# Minibinder variants against 3-hydroxyacyl-ACP dehydratase

The target is 3-hydroxyacyl-ACP dehydratase from Flavobacteriales.

Target sequence: MKLLNDFYIILDSKSTENGISVMVKIDKNHSIFQGHFPNHPVTPGVCTMQIIKELSEKHFGKELMLKTARNVKFMAIINPEENEEVRFDLSFEPVEEGEISIKAMVLMDENPALKFGGNFKEI

Starting binder sequence: MIEFEFENKEQAKQFLIVLRKILDDWGFKSAEIRLYDSKGNLLFKEEFGMNPEEIERVLKKLN

Co-folded model of the target and the binder:
């Protein structure tokens, strides 16, 4: 499944010391939001994790598979009716051949929504 | 195994609903979900295998 240019688009991307900082726009009218709370849409955490994966894959030019994660904390609801623009701060650290440690902080106007830490395998 | 922590019940439910739809996109076999209140008290904890029957079981318990 691919969400880029369907569920979200990239507005801006910046290099950081050990990673990237990416501003995305979530399509608040996307069918994923149907049938839940139509007046209070909630971005599914799986979609937020998929965005982290896709942004990382774009950065490295390789497909990735989540191998392990120890720090996946959903701290706030991302409601695209309230915040269409969401910032993804990703940091990357090589662990061994073909494996990358990815840490992410997802923010709405500087308010944390997700703290993620996991190891991905190149495939 | 991957551990998922939530502070909102509805967010946890929607996570599981979507996870069920995209099971083949992820490379982990089992997970644990934890739901906390605003004071940090554990409200719900359940370990499950990455298959539709297990996720449905957790959804029913979470309701």
């Amino acid at each position: 499944m691919k969400l880029l240019n369907d569920f979200y688009i990239i507005l801006d991307s910046k290099s950081t010391e050990n990673g990237i900082s990416v501003m995305v726009k979530i399509d608040k009218n996307h069918s994923i939001f149907q049938g839940h709370f139509p007046n209070h849409p909630v971005t599914p955490g799986v979609c937020t994790m998929q965005i982290i994966k896709e942004l990382s894959e774009k950065h490295f030019g390789k497909e990735l598979m989540l191998k392990t994660a120890r720090n996946v904390k959903f701290m706030a609801i991302i409601n695209p009716e309230e915040n269409e623009e969401v910032r993804f701060d990703l940091s990357f650290e090589p662990v061994e051949e073909g494996e990358i440690s990815i840490k992410a902080m997802v923010l709405m106007d500087e308010n944390p929504a997700l703290k993620f830490g996991g190891n991905f395998k190149e495939i | 195994m991957i551990e998922f922590e939530f502070e909102n019940k509805e967010q946890a439910k929607q996570f599981l609903i979507v996870l069920r739809k995209i099971l083949d996109d992820w490379g982990f076999k089992s997970a644990e979900i934890r739901l906390y209140d605003s004071k940090g008290n554990l409200l719900f904890k359940e370990e499950f295998g990455m298959n539709p029957e297990e996720i449905e079981r957790v959804l029913k318990k979470l309701n």

All structures and binding effects described here are computed predictions, with no experimental measurements behind them.

## The paired strand and its surroundings

Trial 1. Binder Glu7, in the loop after the first strand, forms a salt bridge with target Lys73. What does E7F do?

Result: The mutation is predicted to boost binding greatly, and this variant becomes the parent sequence, the design on which further mutations are made. Phe7 rests against target Lys73. A ring lying along the lysine's hydrocarbon stem may be worth more here than a charge pair that competes with water.

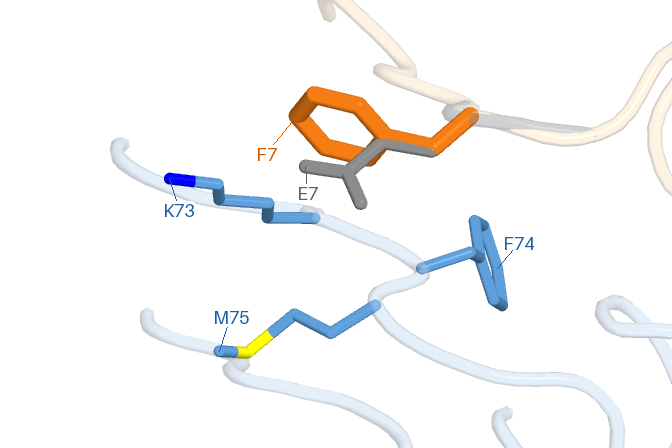
E7F beside target Lys73, Phe74 and Met75, with the old side chain in gray, the new one in orange and target residues in blue. Throughout, dashed lines are the polar contacts of just the one model drawn; the text counts only contacts that most of the models share.

Trial 2. Binder Phe7 touches target Lys73, while binder loop residue Trp26 nestles among target Val46, Met49, Gln50 and Leu66. How do F7V and W26V fare together?

Result: Predicted binding diminishes sharply, so the parent sequence stays. Val7 touches target Met75 and makes a backbone hydrogen bond with target Phe74, but Val26 has no lasting contact. Valine is probably too short to replace tryptophan, although either mutation could contribute to the loss.

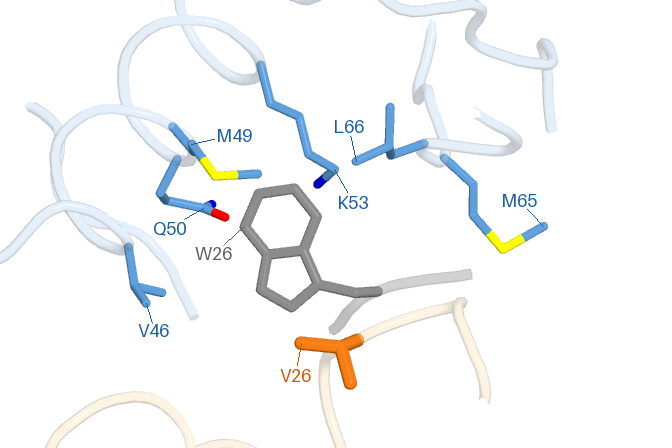
W26V with target Val46, Met49, Gln50 and Leu66.

Trial 3. In the binder's first strand, Glu5 pairs through its backbone with target Val72 and Phe74 and leans on target Lys73. What follows from E5Y?

Result: Tyrosine is predicted to diminish binding and is not kept. Tyr5 retains the backbone pairing and adds a hydrogen bond to target Asn71, but binder Phe7 loses touch with target Lys73. That loss, along with removing a negative charge beside the lysine, may outweigh the gains.

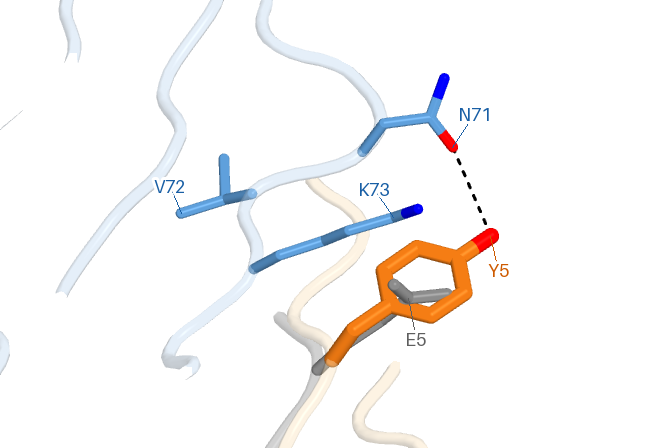
E5Y with target Asn71, Val72 and Lys73.

Trial 4. Binder Phe6 meets target Phe74 from the strand, and binder Val18 meets target Pro44 and Val46 from the first helix. What happens with F6Y and V18T?

Result: The pair is predicted to diminish binding severely and is dropped. The binder cannot be placed reliably on the target, so there are no new contacts to interpret. Both mutations bring a hydroxyl to a nonpolar contact, where shedding its water could be costly.

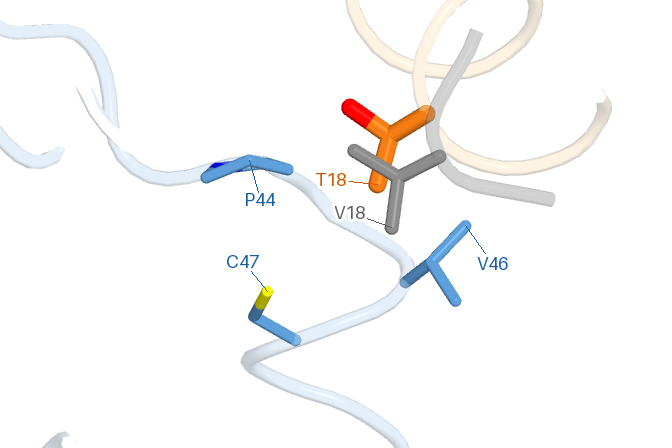
V18T with target Pro44, Val46 and Cys47.

Trial 5. Gln11, in the binder helix, hydrogen-bonds to the backbone of target Ala76 and touches target Ile77. How does Q11M compare?

Result: Computed binding diminishes, and Gln11 stays. Met11 lies against target Phe74, Ala76 and Ile77, but the hydrogen bond is gone. Extra nonpolar contact apparently does not repay depriving a backbone group of its partner.

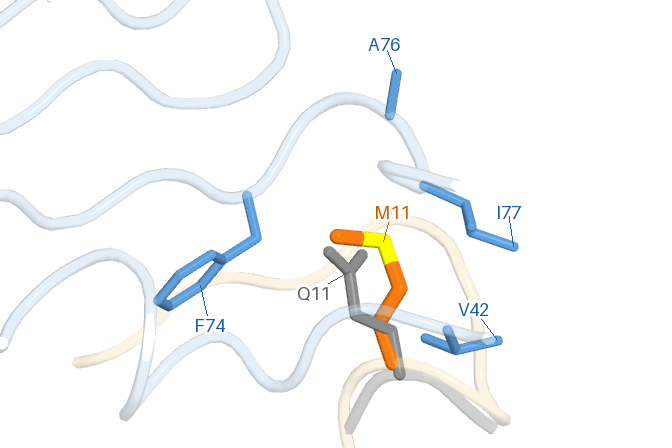
Q11M with target Val42, Phe74, Ala76 and Ile77.

## The loop after the helix and its neighbors

Trial 6. Binder Phe4 reaches from the strand to target Met49 and Val72, and binder Trp26 touches target Val46, Met49, Gln50 and Leu66. What is the effect of F4I with W26Y?

Result: Binding is predicted to be essentially unchanged, and the parent sequence is retained. Ile4 contacts target Val72 and Phe74, while Tyr26 keeps only target Val46. Binder Met1 and Glu3 gain backbone hydrogen bonds with target Ala69, so longer strand pairing may offset the reduced side-chain contact.

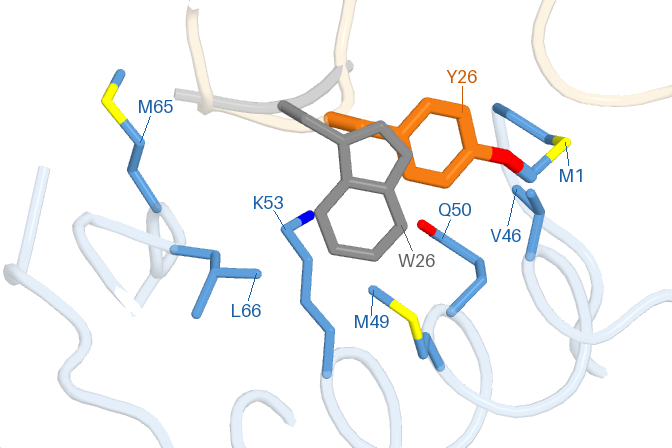
W26Y with target Val46, Met49, Gln50 and Leu66.

Trial 7. Gly27, in the binder loop, shares a backbone hydrogen bond with target Leu66. What does G27V change?

Result: This mutation is predicted to diminish binding and is set aside. Val27 touches target Met65, but the backbone bond disappears and binder Trp26 loses contact with target Gln50. Glycine may allow a loop shape that a branched residue cannot easily adopt.

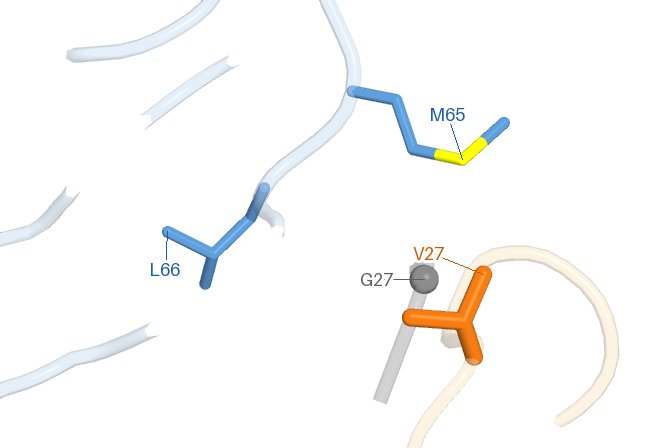
G27V with target Met65 and Leu66.

Trial 8. Binder Phe7 rests on target Lys73, while binder loop residue Asp25 only grazes target Met1 and Lys53. How does the design respond to F7Y and D25K?

Result: Together they are predicted to diminish binding, and neither is carried forward. Tyr7 leaves target Lys73 and just brushes target Phe74 and Met75, while Lys25 settles against target Met1. The shifted ring or a positive charge near target Lys53 could be responsible.

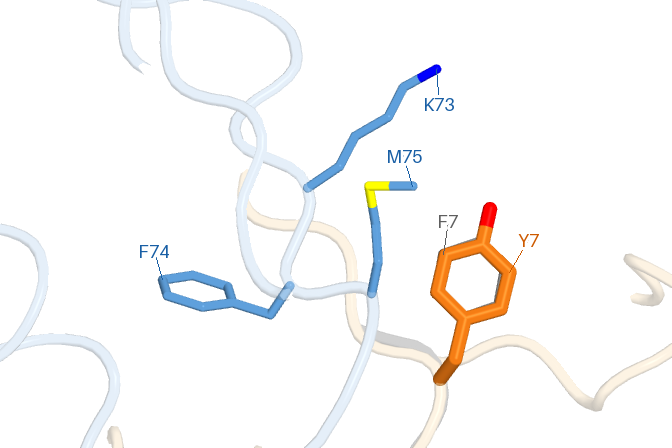
F7Y with target Lys73, Phe74 and Met75.

Trial 9. On the binder helix, Val18 contacts target Pro44 and Val46, whereas Arg20 has no persistent contact with the target. What comes of V18T and R20L?

Result: Modelled binding diminishes, leaving the parent sequence in place. Thr18 keeps valine's partners, and Leu20 stays off the interface. Binder Gln14 gains a hydrogen bond to target His36, but binder Trp26 loses target Val46. A poorly accommodated hydroxyl at position 18 would also fit trial 4, though neither trial isolates it.

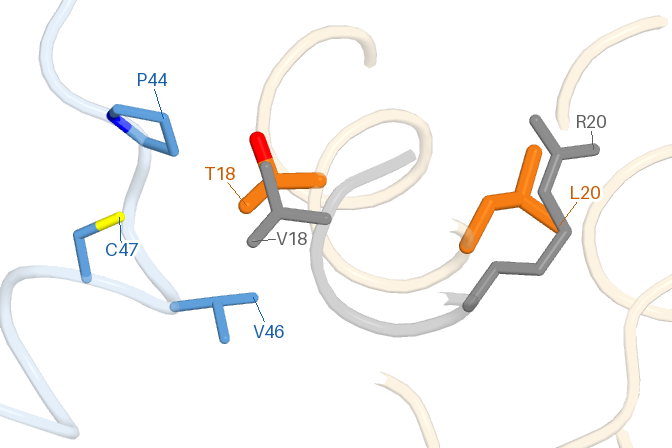
V18T and R20L with target Pro44, Val46 and Cys47.

Trial 10. Binder Gly27 has no side chain and bonds to target Leu66 through its backbone. How does G27L fare?

Result: Leucine is predicted to diminish binding, so glycine remains. Leu27 preserves the backbone bond and reaches target Met65, Lys67 and Lys121, yet binder Trp26 parts from target Gln50 and binder Glu10 from target Phe37. Since valine and leucine both disturb Trp26, glycine's value may lie in letting its neighbor sit properly.

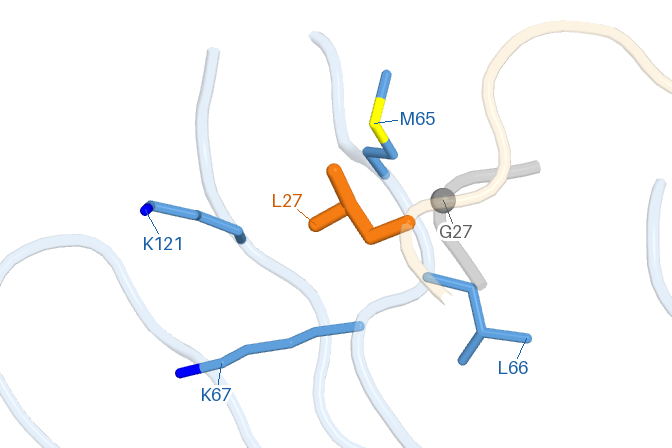
G27L with target Met65, Leu66, Lys67 and Lys121.

Trial 11. In the binder loop, Ile22 touches target Met1 and Val46, and Asp25 skims target Met1 and Lys53. What do I22F and D25F do?

Result: The pair is predicted to boost binding, and both mutations enter the parent sequence. Phe22 and Phe25 each lie against target Met1, although position 22 no longer reaches target Val46. Aromatic rings often pair well with methionine, which may explain their joint gain.

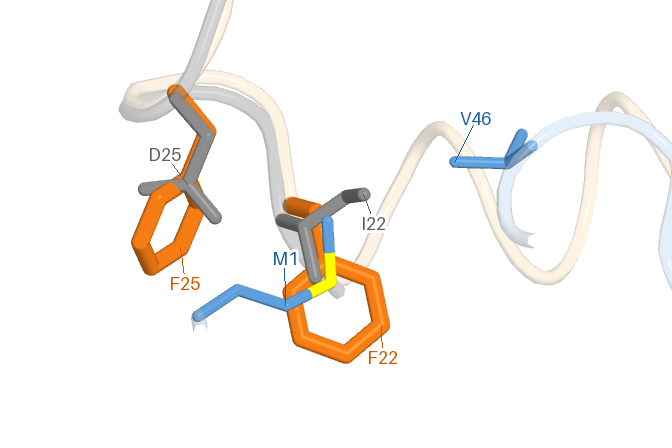
I22F and D25F with target Met1 and Val46.

Trial 12. Binder Trp26, now next to Phe25, still spans target Val46, Met49, Gln50 and Leu66. What happens with W26T?

Result: Predicted binding diminishes greatly, and Trp26 is retained. Thr26 touches only target Leu66. Binder Phe25 takes over the other partners, but binder Ile2 loses target Leu66 and Thr68, and binder Phe15 loses target Met49. This single mutation suggests that the large ring both fills its own site and supports the surrounding interface.

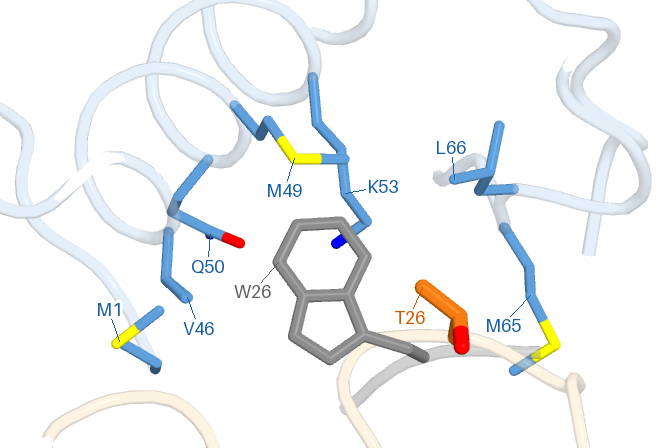
W26T with target Val46, Met49, Gln50 and Leu66.

## The helix face and the contacts flanking it

Trial 13. Gln14, in the binder helix, touches target His36, Val42 and Pro44 and hydrogen-bonds to the backbone of that valine. What is the effect of Q14V?

Result: Valine is predicted to boost binding and joins the parent sequence. Val14 gives up the hydrogen bond but keeps those neighbors and adds target Phe37, while binder Glu10 gains contact with target Val42. A compact hydrophobic group seems to suit this largely nonpolar patch better than a flexible amide.

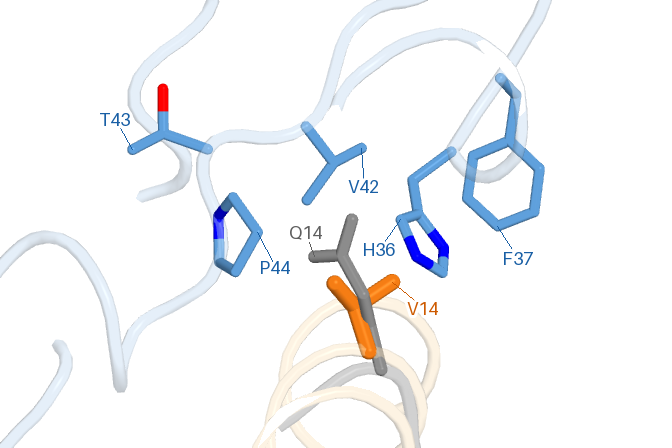
Q14V with target His36, Phe37, Val42 and Pro44.

Trial 14. Binder Ile2, at the start of the strand, contacts target Leu66, Thr68 and Ala69, and binder Phe22 contacts target Met1. How do I2S and F22W compare?

Result: This combination is predicted to boost binding and becomes the parent sequence. Ser2 and binder Glu3 hydrogen-bond to the backbone of target Ala69, and binder Phe4 adds target Ala69 and Phe74. Trp22 covers target Met1, Val46 and Cys47. Closer strand pairing, the broader ring or both could account for the gain.

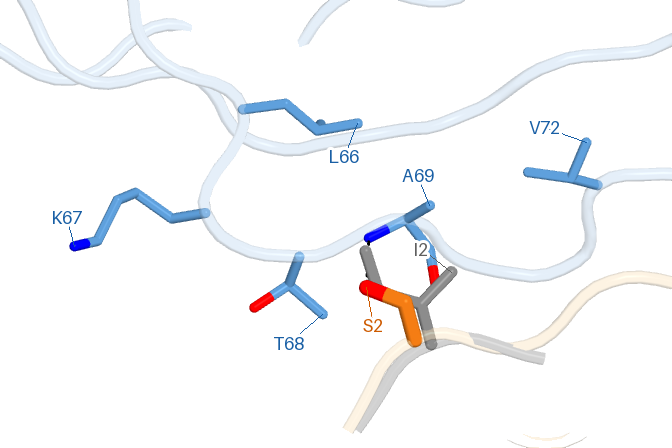
I2S with target Leu66, Thr68, Ala69 and Val72.

Trial 15. Binder Leu19 touches target Val46 from the helix, and binder Phe25 lies on target Met1. What follows from L19R and F25S?

Result: Binding is expected to diminish, so both mutations are discarded. Arg19 scarcely reaches target Val46, and Ser25 makes only glancing contact with target Met65. Binder Phe28 gains target Lys67, but binder Phe15 loses target Met49 and binder Trp26 loses target Gln50. The polar replacements probably loosen a shared hydrophobic cluster.

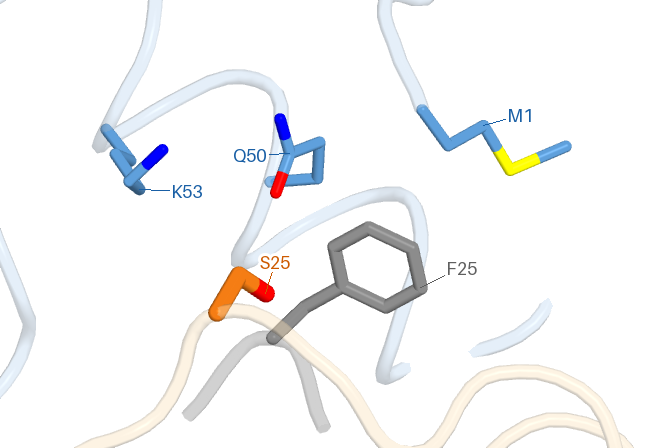
F25S with target Met1, Gln50 and Lys53.

Trial 16. Binder Val14 sits among target His36, Phe37, Val42 and Pro44, and binder Trp26 among target Val46, Met49, Gln50 and Leu66. What do V14Q and W26V do together?

Result: They are predicted to diminish binding steeply, and the parent sequence stands. No dependable bound arrangement emerges, so contacts cannot explain the outcome. Trials 12 and 13 suggest that shrinking position 26 and restoring glutamine at 14 may each carry a cost.

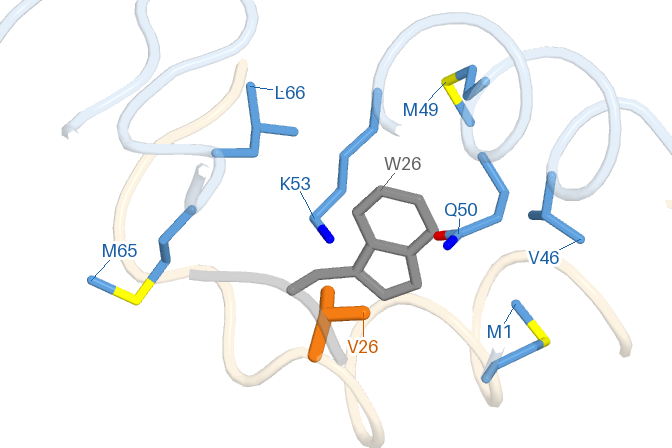
W26V with target Val46, Met49, Gln50 and Leu66.

Trial 17. Binder Met1 lightly brushes target Thr68 and Ala69, while binder Phe15 projects from the helix onto target Gly45, Val46, Met49 and Phe74. How do M1R and F15L fare?

Result: Computed binding diminishes by a large margin, and neither mutation is kept. Arg1 is as peripheral as the methionine it replaces, whereas Leu15 retains only target Gly45 and Phe74. Space left by the missing ring is a plausible cause, though an effect of the arginine cannot be excluded.

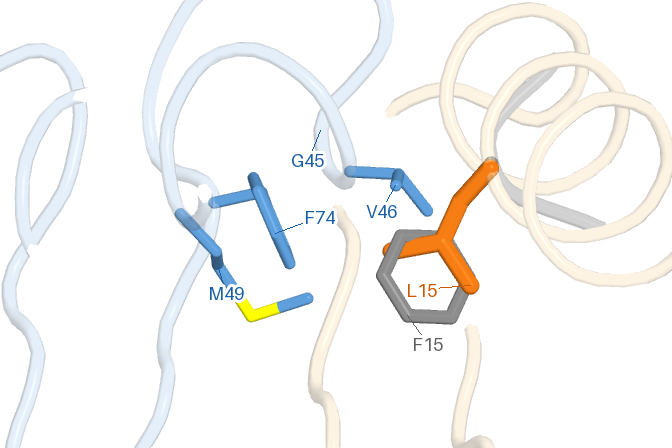
F15L with target Gly45, Val46, Met49 and Phe74.

## The whole interface

The best design of the series comes from trial 14. Relative to the start it carries I2S, E7F, Q14V, I22W and D25F, which together are predicted to boost binding greatly, and its interface is modelled with confidence.

Final binder sequence: MSEFEFFNKEQAKVFLIVLRKWLDFWGFKSAEIRLYDSKGNLLFKEEFGMNPEEIERVLKKLN

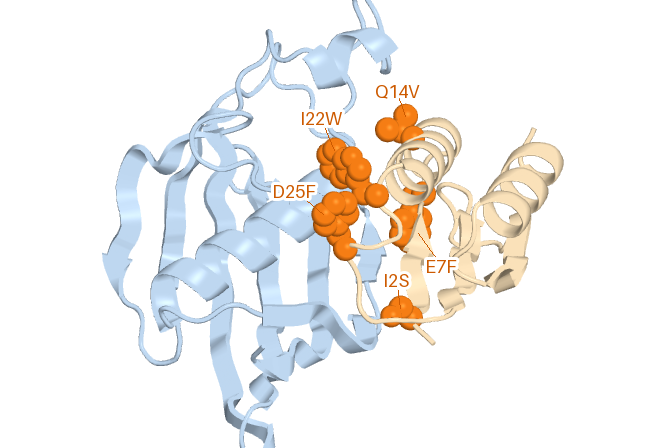
The final complex, with the target in pale blue, the binder in pale orange and side chains that differ from the start as orange spheres.

The predictions favor a binder strand that pairs with the backbone of target Ala69, Val72 and Phe74, with nonpolar side chains at binder positions 4 and 6 and glutamate rather than tyrosine at 5. Phenylalanine is preferred at binder position 7, although it has no steady target contact in the final model, so contacts do not fully explain its benefit.

Along the binder helix, the favored pattern combines Gln11, for its hydrogen bond to target Ala76, with a hydrophobic face of Val14, Phe15, Val18 and Leu19. The binder loop that follows does best with aromatic residues at 22 and 25 against target Met1, a large ring at 26 and glycine at 27. Tryptophan is the best-supported ring at 26, with tyrosine tolerated alongside F4I. Evidence for binder positions 2, 4, 6, 15, 18, 19, 22 and 25 comes only from paired mutations and is less certain.

The predictions weigh against small residues at binder position 26, bulky ones at 27 and polar groups on the hydrophobic helix face. They favor designs that add contact while leaving the binder's Phe15 and Trp26 seated against target Val46 and Met49.